User: The target is a DUF86 domain-containing protein from Polyangia: MTQEQLWSKLDVLKANLDKLARVPAGSLEEFTGDFRNVASTLYLLQTSIQALIDLGSVIVASRALPTPRTSHDVFARLEEAELLPPGTAARFSPIVGFRNRVVHLYDRIDERRVYEILTVHRQDLAELADLLLAALEQPES

The starting design is a 64-residue minibinder: QLSKKRKRAYLRFLGWLYIMKIEKNGEKFSAESLRKFLEENLPGFDEEDFEAGEKLVKKILKKR

Co-folded model of the target and the binder:
Amino acid sequence: MTQEQLWSKLDVLKANLDKLARVPAGSLEEFTGDFRNVASTLYLLQTSIQALIDLGSVIVASRALPTPRTSHDVFARLEEAELLPPGTAARFSPIVGFRNRVVHLYDRIDERRVYEILTVHRQDLAELADLLLAALEQPES
Amino acid sequence: QLSKKRKRAYLRFLGWLYIMKIEKNGEKFSAESLRKFLEENLPGFDEEDFEAGEKLVKKILKKR
């Protein structure tokens, strides 16, 4: 991965996390009461999760690991190679699943699920970024 | 409102962003600029956070 590509992914993630923190989400009613809250959160979550998948995919390729069959498998390959802690792939699998549903089934979006991810799991995006950056820092053998 | 564990995870992310920012701007590392960057970007920033962030950034810079 070029330095410019890495910068782009991290810049997107930082900007998105800042914006997500400002989305009105004090209650489900507040969140769903303005379409802009739901729409912006969907976009920001989708693009953040994609940036994390892209970062993981570059690490998989740079380490010559088995090619992931799906976006879901990216973190499993890294975990199998001991570049991510045990349990990481299972822990973040629901976020990858959410992104896949948004991309493929956007007309059936569950606003309660979007609210849950925004309010309960937002910080998990930063934690996954940290784990991937730590994996990137590990010596290549 | 970040827990200590989640603040530590966020510090590595911010450290990389800091490095990319100074490299893009043609700037050199300084403890003062790093402290200012972390204060602006980490809720509840304290001296322990600065010490951890500086260690992370210096380690990354040494390998580059």

Where do they meet?

Expert: The binder's first helix lies along target helices, covering nonpolar residues such as Leu6, Trp7, Leu10, Ala129 and Leu133, with the target's charged Lys14, Asp130 and Glu137 nearby. All structures and outcomes here are computed, not measured. Each step is compared with the baseline, the best design so far.

User: Met20Ile in the binder: good idea or bad idea for binding?

Expert: Bad idea; predicted binding drops. Met20, in the first helix, rests against the target's Leu6 and Trp7. The variant has no reliable pose, so it is only an inference that isoleucine, branched near the backbone, fits poorly there. Met20 stays.

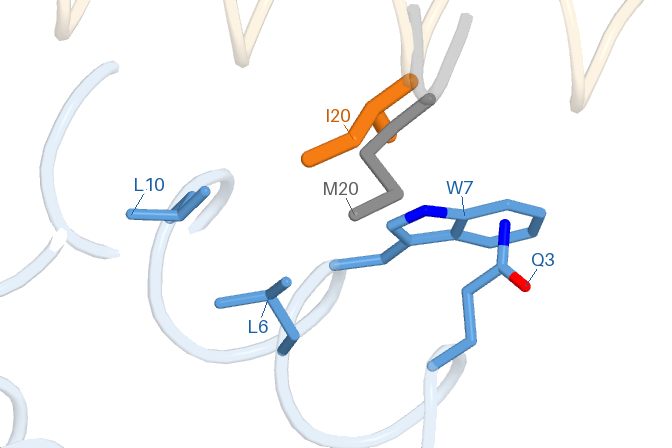
Met20Ile beside target Gln3, Leu6, Trp7 and Leu10, with the old side chain gray, the new one orange and target residues blue. Each close-up shows one of several predicted models, with close polar atoms joined by dashes; the description keeps to bonds found in a majority of the models.

User: Does Phe13Ile with Met20Leu undermine what the baseline already does well?

Expert: No, it builds on it, with a large predicted gain. Phe13 reaches the target's Leu10, Leu13, Lys14, Leu17 and Ala129, while Ile13 keeps Ala129. Leu20 holds target Leu6 and Trp7 and adds Gln3, and the binder's Leu17 gains target Trp7 and Asp11. A smaller residue at 13 may let the helix settle better, but neither replacement is isolated. Both enter the baseline.

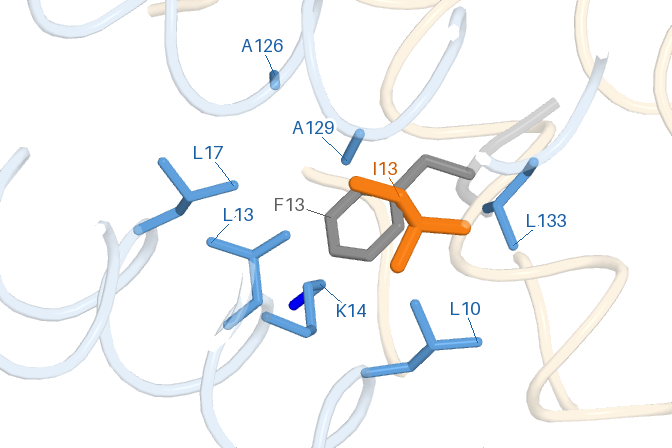
Phe13Ile beside target Leu10, Leu13, Lys14, Leu17 and Ala129.

User: Does Trp16Val strengthen or weaken the complex?

Expert: It weakens it greatly in the prediction. Trp16, in the first helix, spans the target's Leu6, Leu10, Leu133 and Leu136 and hydrogen-bonds to Glu137. The variant cannot be placed confidently; valine is probably too short, and its side chain offers no hydrogen bond. Trp16 stays.

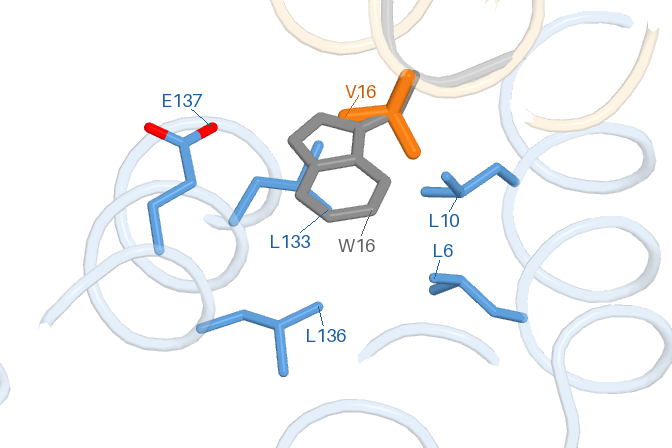
Trp16Val, laid onto the earlier pose, beside target Leu6, Leu133, Leu136 and Glu137.

User: Would Leu20Gln bind any differently from the baseline?

Expert: Yes, predicted binding is far weaker, with no dependable pose. Leu20 sits against the target's Gln3, Leu6 and Trp7, and a polar amide is probably costly to bury on that mostly oily patch. Leu20 stays.

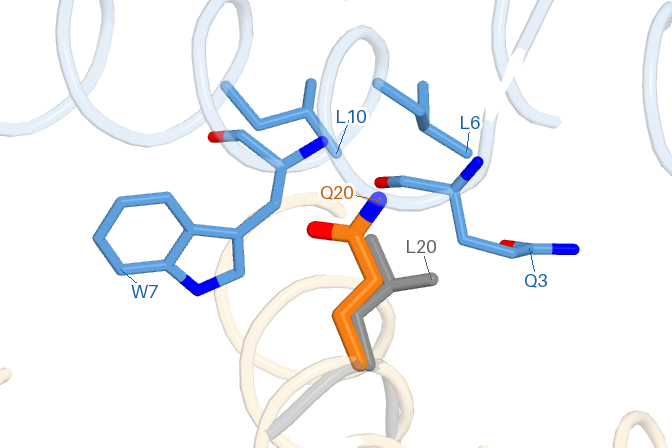
Leu20Gln, laid onto the earlier pose, beside target Gln3, Leu6 and Trp7.

User: Is Arg6Gln a good idea or a bad one?

Expert: A good one; predicted affinity rises. Both side chains, early in the first helix, touch the target's Gln123, so the contacts don't explain the gain. Removing positive charge near the target's Arg91 may help. Gln6 joins the baseline.

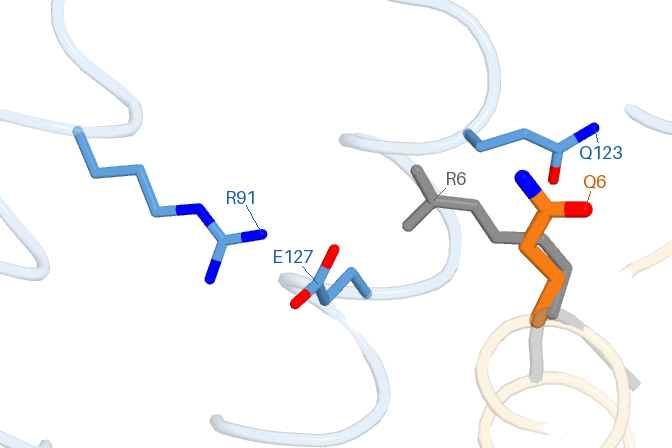
Arg6Gln beside target Arg91, Gln123 and Glu127.

User: Do Ala9Gly, Tyr10Glu and Leu17Met together undermine the baseline?

Expert: No, they improve its predicted binding. Gly9 only grazes the target's Ala126 and Asp130, where alanine rests. Glu10 gives up tyrosine's hydrogen bond to target Gln123 and forms a salt bridge with Lys14, though near the like-charged Asp18. Met17 keeps target Trp7, Leu10 and Asp11 but leaves Lys14. The salt bridge may contribute, but credit belongs to the set, and all three carry forward.

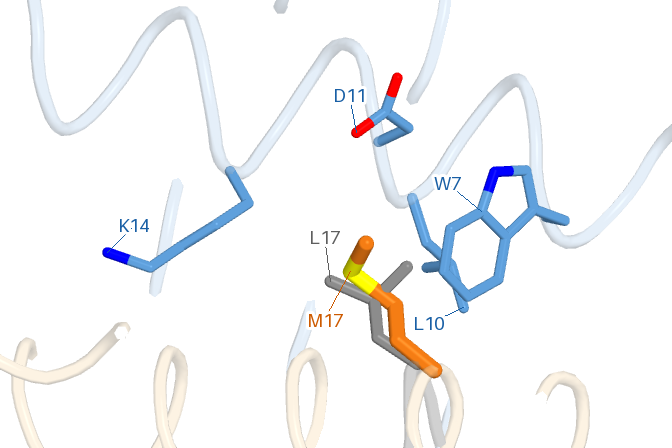
Leu17Met beside target Trp7, Leu10, Asp11 and Lys14.

User: Does Met17Tyr make the complex stronger or weaker?

Expert: Weaker, as modelled. Tyrosine keeps methionine's partners, hydrogen-bonds to the target's Asp11 and touches Lys14, but the binder's Glu10 loses its salt bridge, and its Ile13 leaves target Leu10. The ring seems to disturb more than it adds. Met17 stays.

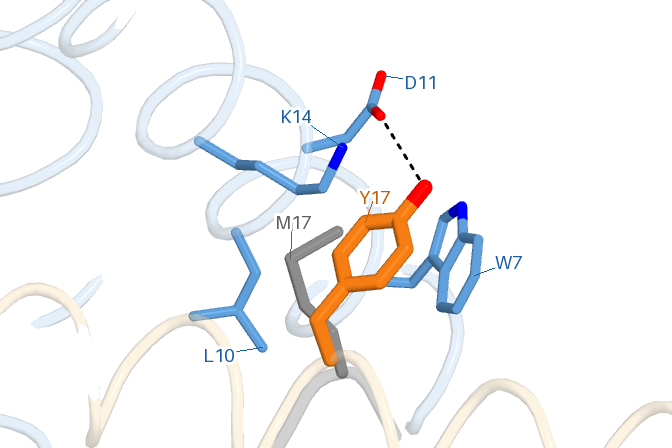
Met17Tyr beside target Trp7, Leu10, Asp11 and Lys14.

User: Would Trp16His, Glu40Lys and Lys63Ala change binding?

Expert: No, predicted binding is essentially unchanged. His16 loses the target's Leu6 and Leu136 but keeps Leu133 and the hydrogen bond to Glu137. Position 40, in the second helix, has no lasting target contact either way, and Lys63, in the third, only brushes target Glu137. The baseline stands.

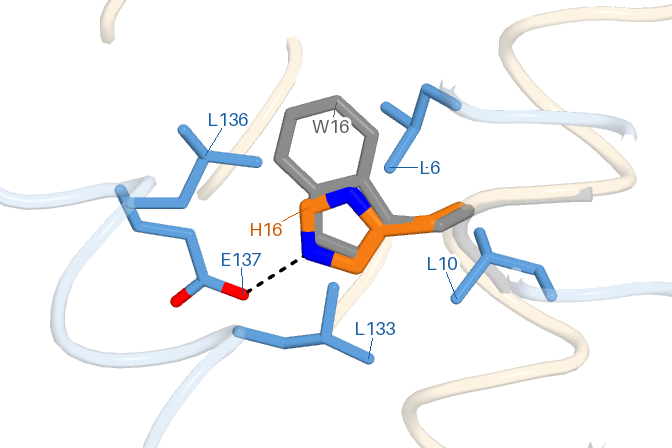
Trp16His beside target Leu6, Leu133, Leu136 and Glu137.

User: Gln1Ser with Trp16His and Lys63Ala: good idea or bad?

Expert: Neither, really; predicted binding holds steady. The binder's first residue doesn't engage the target in either form, Ala63 loses only a glancing contact, and His16 again hydrogen-bonds to target Glu137. None is kept.

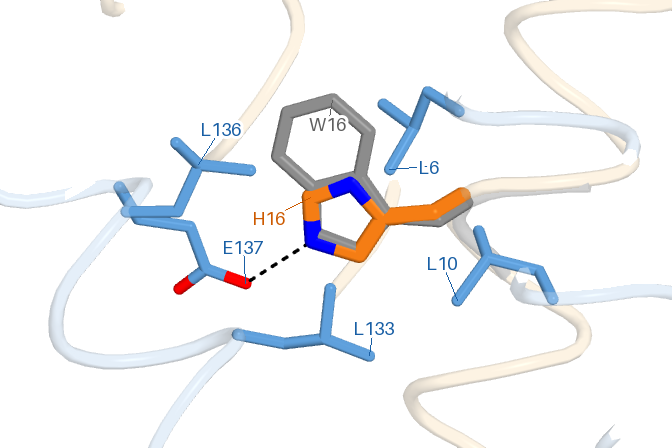
Trp16His among target Leu6, Leu10, Leu133 and Glu137.

User: Does Ile13Tyr with Lys63His undermine the baseline?

Expert: Yes, severely in the prediction, leaving no trustworthy pose. Ile13 nestles against the target's Leu10 and Ala129, where a large ring with a hydroxyl may not fit. Lys63 is peripheral, which makes tyrosine the likelier cause, though this step doesn't separate them. Both are dropped.

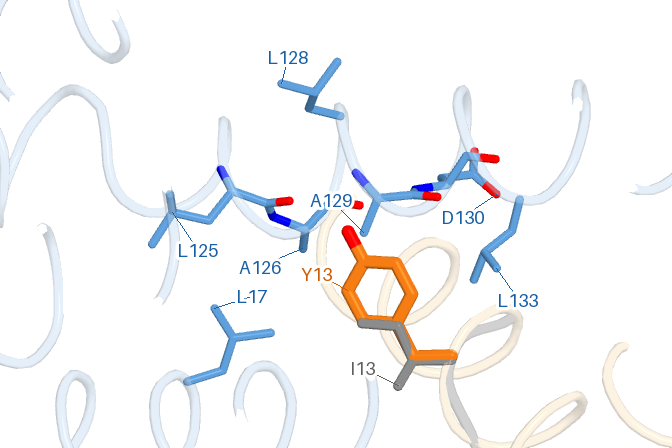
Ile13Tyr, laid onto the earlier pose, beside target Leu17, Ala126, Ala129 and Leu133.

User: Do Glu23Arg and Ile60Glu strengthen or weaken the complex?

Expert: They weaken the modelled complex greatly. In the baseline, Glu23 in the first helix hydrogen-bonds to the target's Gln3, and Ile60 in the third leans on target Glu137. Arginine might break that bond, and glutamate might repel Glu137, but without a reliable pose the cause stays open. Neither is kept.

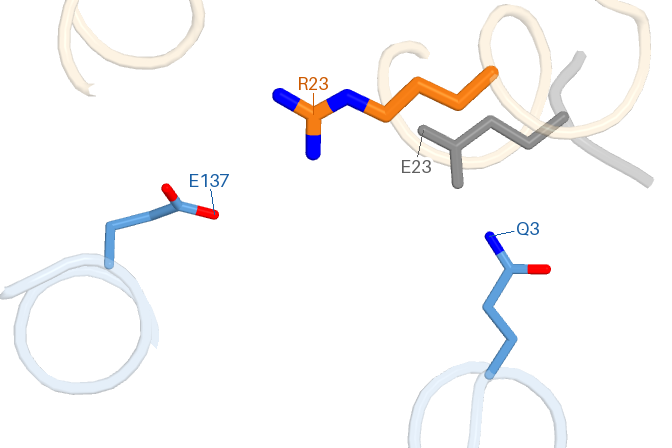
Glu23Arg beside target Gln3 and Glu137.

User: Would Met17Tyr with Asn41Trp bind any differently?

Expert: Yes, far more weakly, by prediction. As with Tyr17 alone, the salt bridge from binder Glu10 to target Lys14 disappears. Trp41, in the second helix, also trades a backbone hydrogen bond with Lys14 for simple packing, so crowding around that lysine may be the problem. The baseline stands.

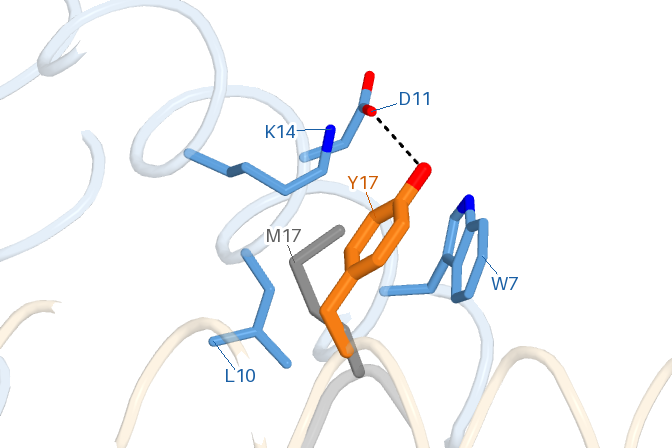
Met17Tyr among target Trp7, Leu10, Asp11 and Lys14.

User: Is Trp16His alone good or bad for binding?

Expert: Neither; computed affinity is about level. Histidine covers fewer target leucines but retains Leu133 and the bond to Glu137. Set against valine, this suggests that a ring able to donate a hydrogen bond matters more than tryptophan's full size. Trp16 stays.

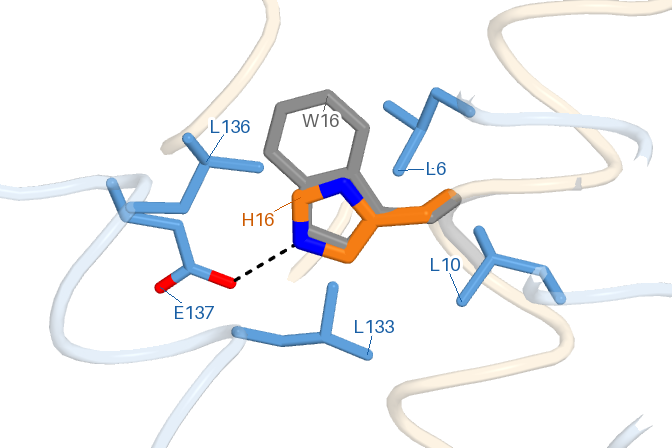
Trp16His near target Leu10, Leu133, Leu136 and Glu137.

User: Does Met17Phe with Glu23Asp undermine what the baseline does well?

Expert: Yes, predicted binding falls sharply, and the pose becomes uncertain. A rigid ring may fit the target's Trp7, Leu10 and Asp11 less well than flexible methionine, and the shorter aspartate may miss target Gln3. Either could be responsible, and neither is kept.

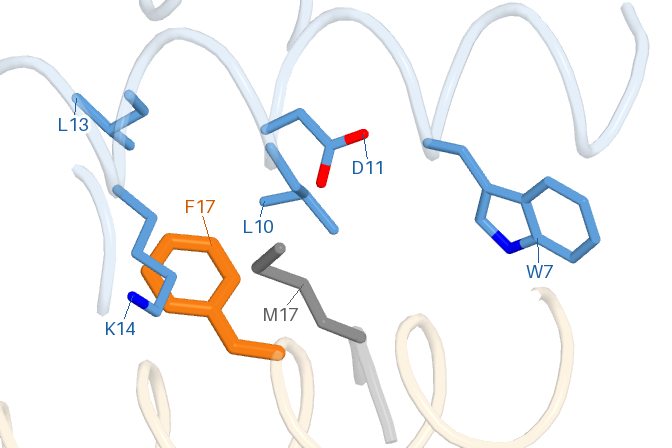
Met17Phe beside target Trp7, Leu10, Asp11 and Lys14.

User: Does Lys63Ala alone strengthen or weaken the complex?

Expert: Neither, as modelled. Lysine hardly reaches the target's Glu137, so despite their opposite charges, little seems to be lost with alanine. Lys63 stays.

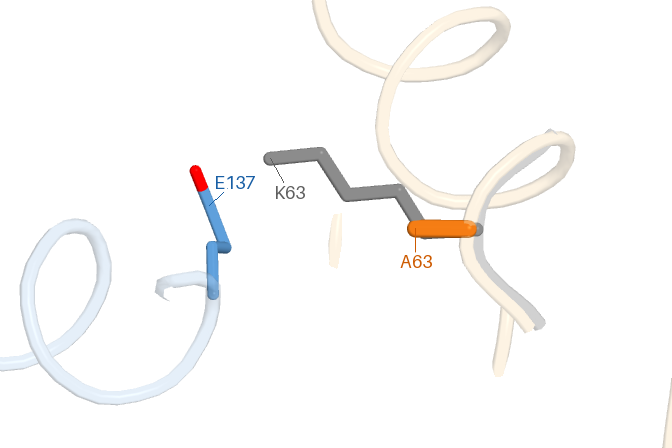
Lys63Ala beside target Glu137.

User: Would Ile19Val with Lys59Arg bind differently from the baseline?

Expert: No, predicted binding is much the same. Position 19 makes no lasting target contact either way. Arg59, in the third helix, gains a salt bridge to target Glu137, while binder Ile60 loses its contact there, and binder Arg64 replaces Glu23 in bonding to target Gln3. These shifts may cancel. The baseline stands.

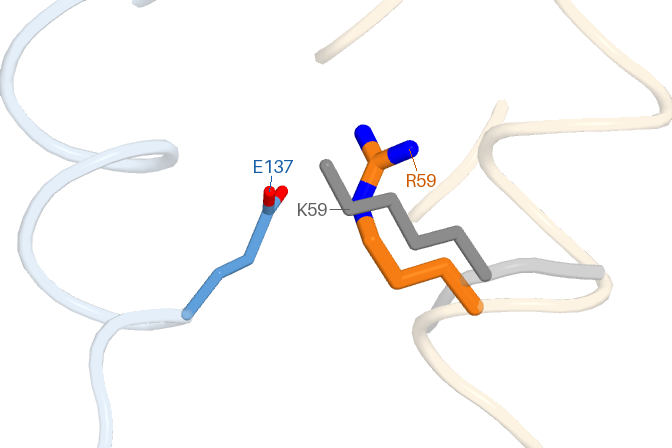
Lys59Arg beside target Glu137.

User: Which design is best overall?

Expert: The one carrying Arg6Gln, Ala9Gly, Tyr10Glu, Phe13Ile, Leu17Met and Met20Leu. It is predicted to bind far better than the start, with a confidently modelled interface: QLSKKQKRGELRILGWMYILKIEKNGEKFSAESLRKFLEENLPGFDEEDFEAGEKLVKKILKKR

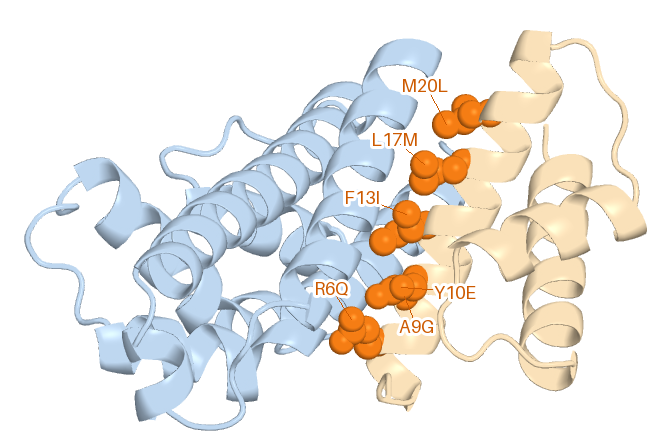
The final complex, with the target pale blue, the binder pale orange and side chains that differ from the start as orange spheres.

User: What does this target want from a binder?

Expert: The predictions favor a helix with binder positions 13, 16, 17 and 20 at the core of the interface. They favor compact, nonpolar isoleucine at 13, a hydrogen-bonding ring such as tryptophan or histidine at 16, flexible methionine at 17 and leucine at 20.

Around that core, the favored design pairs its Glu10 with target Lys14, its Arg8 and Arg12 with target Asp130, Arg12 also with target Glu137, and its Glu23 with target Gln3. Glutamine is preferred to arginine at 6, while the replacements tried at 1, 19, 40 and 59, and alanine at 63, appear neutral.

The predictions disfavor valine at 16, tyrosine at 17, and isoleucine or glutamine at 20. Tyrosine at 13, phenylalanine at 17, tryptophan at 41, glutamate at 60 and replacing Glu23 also look risky, though that evidence comes only from combined replacements.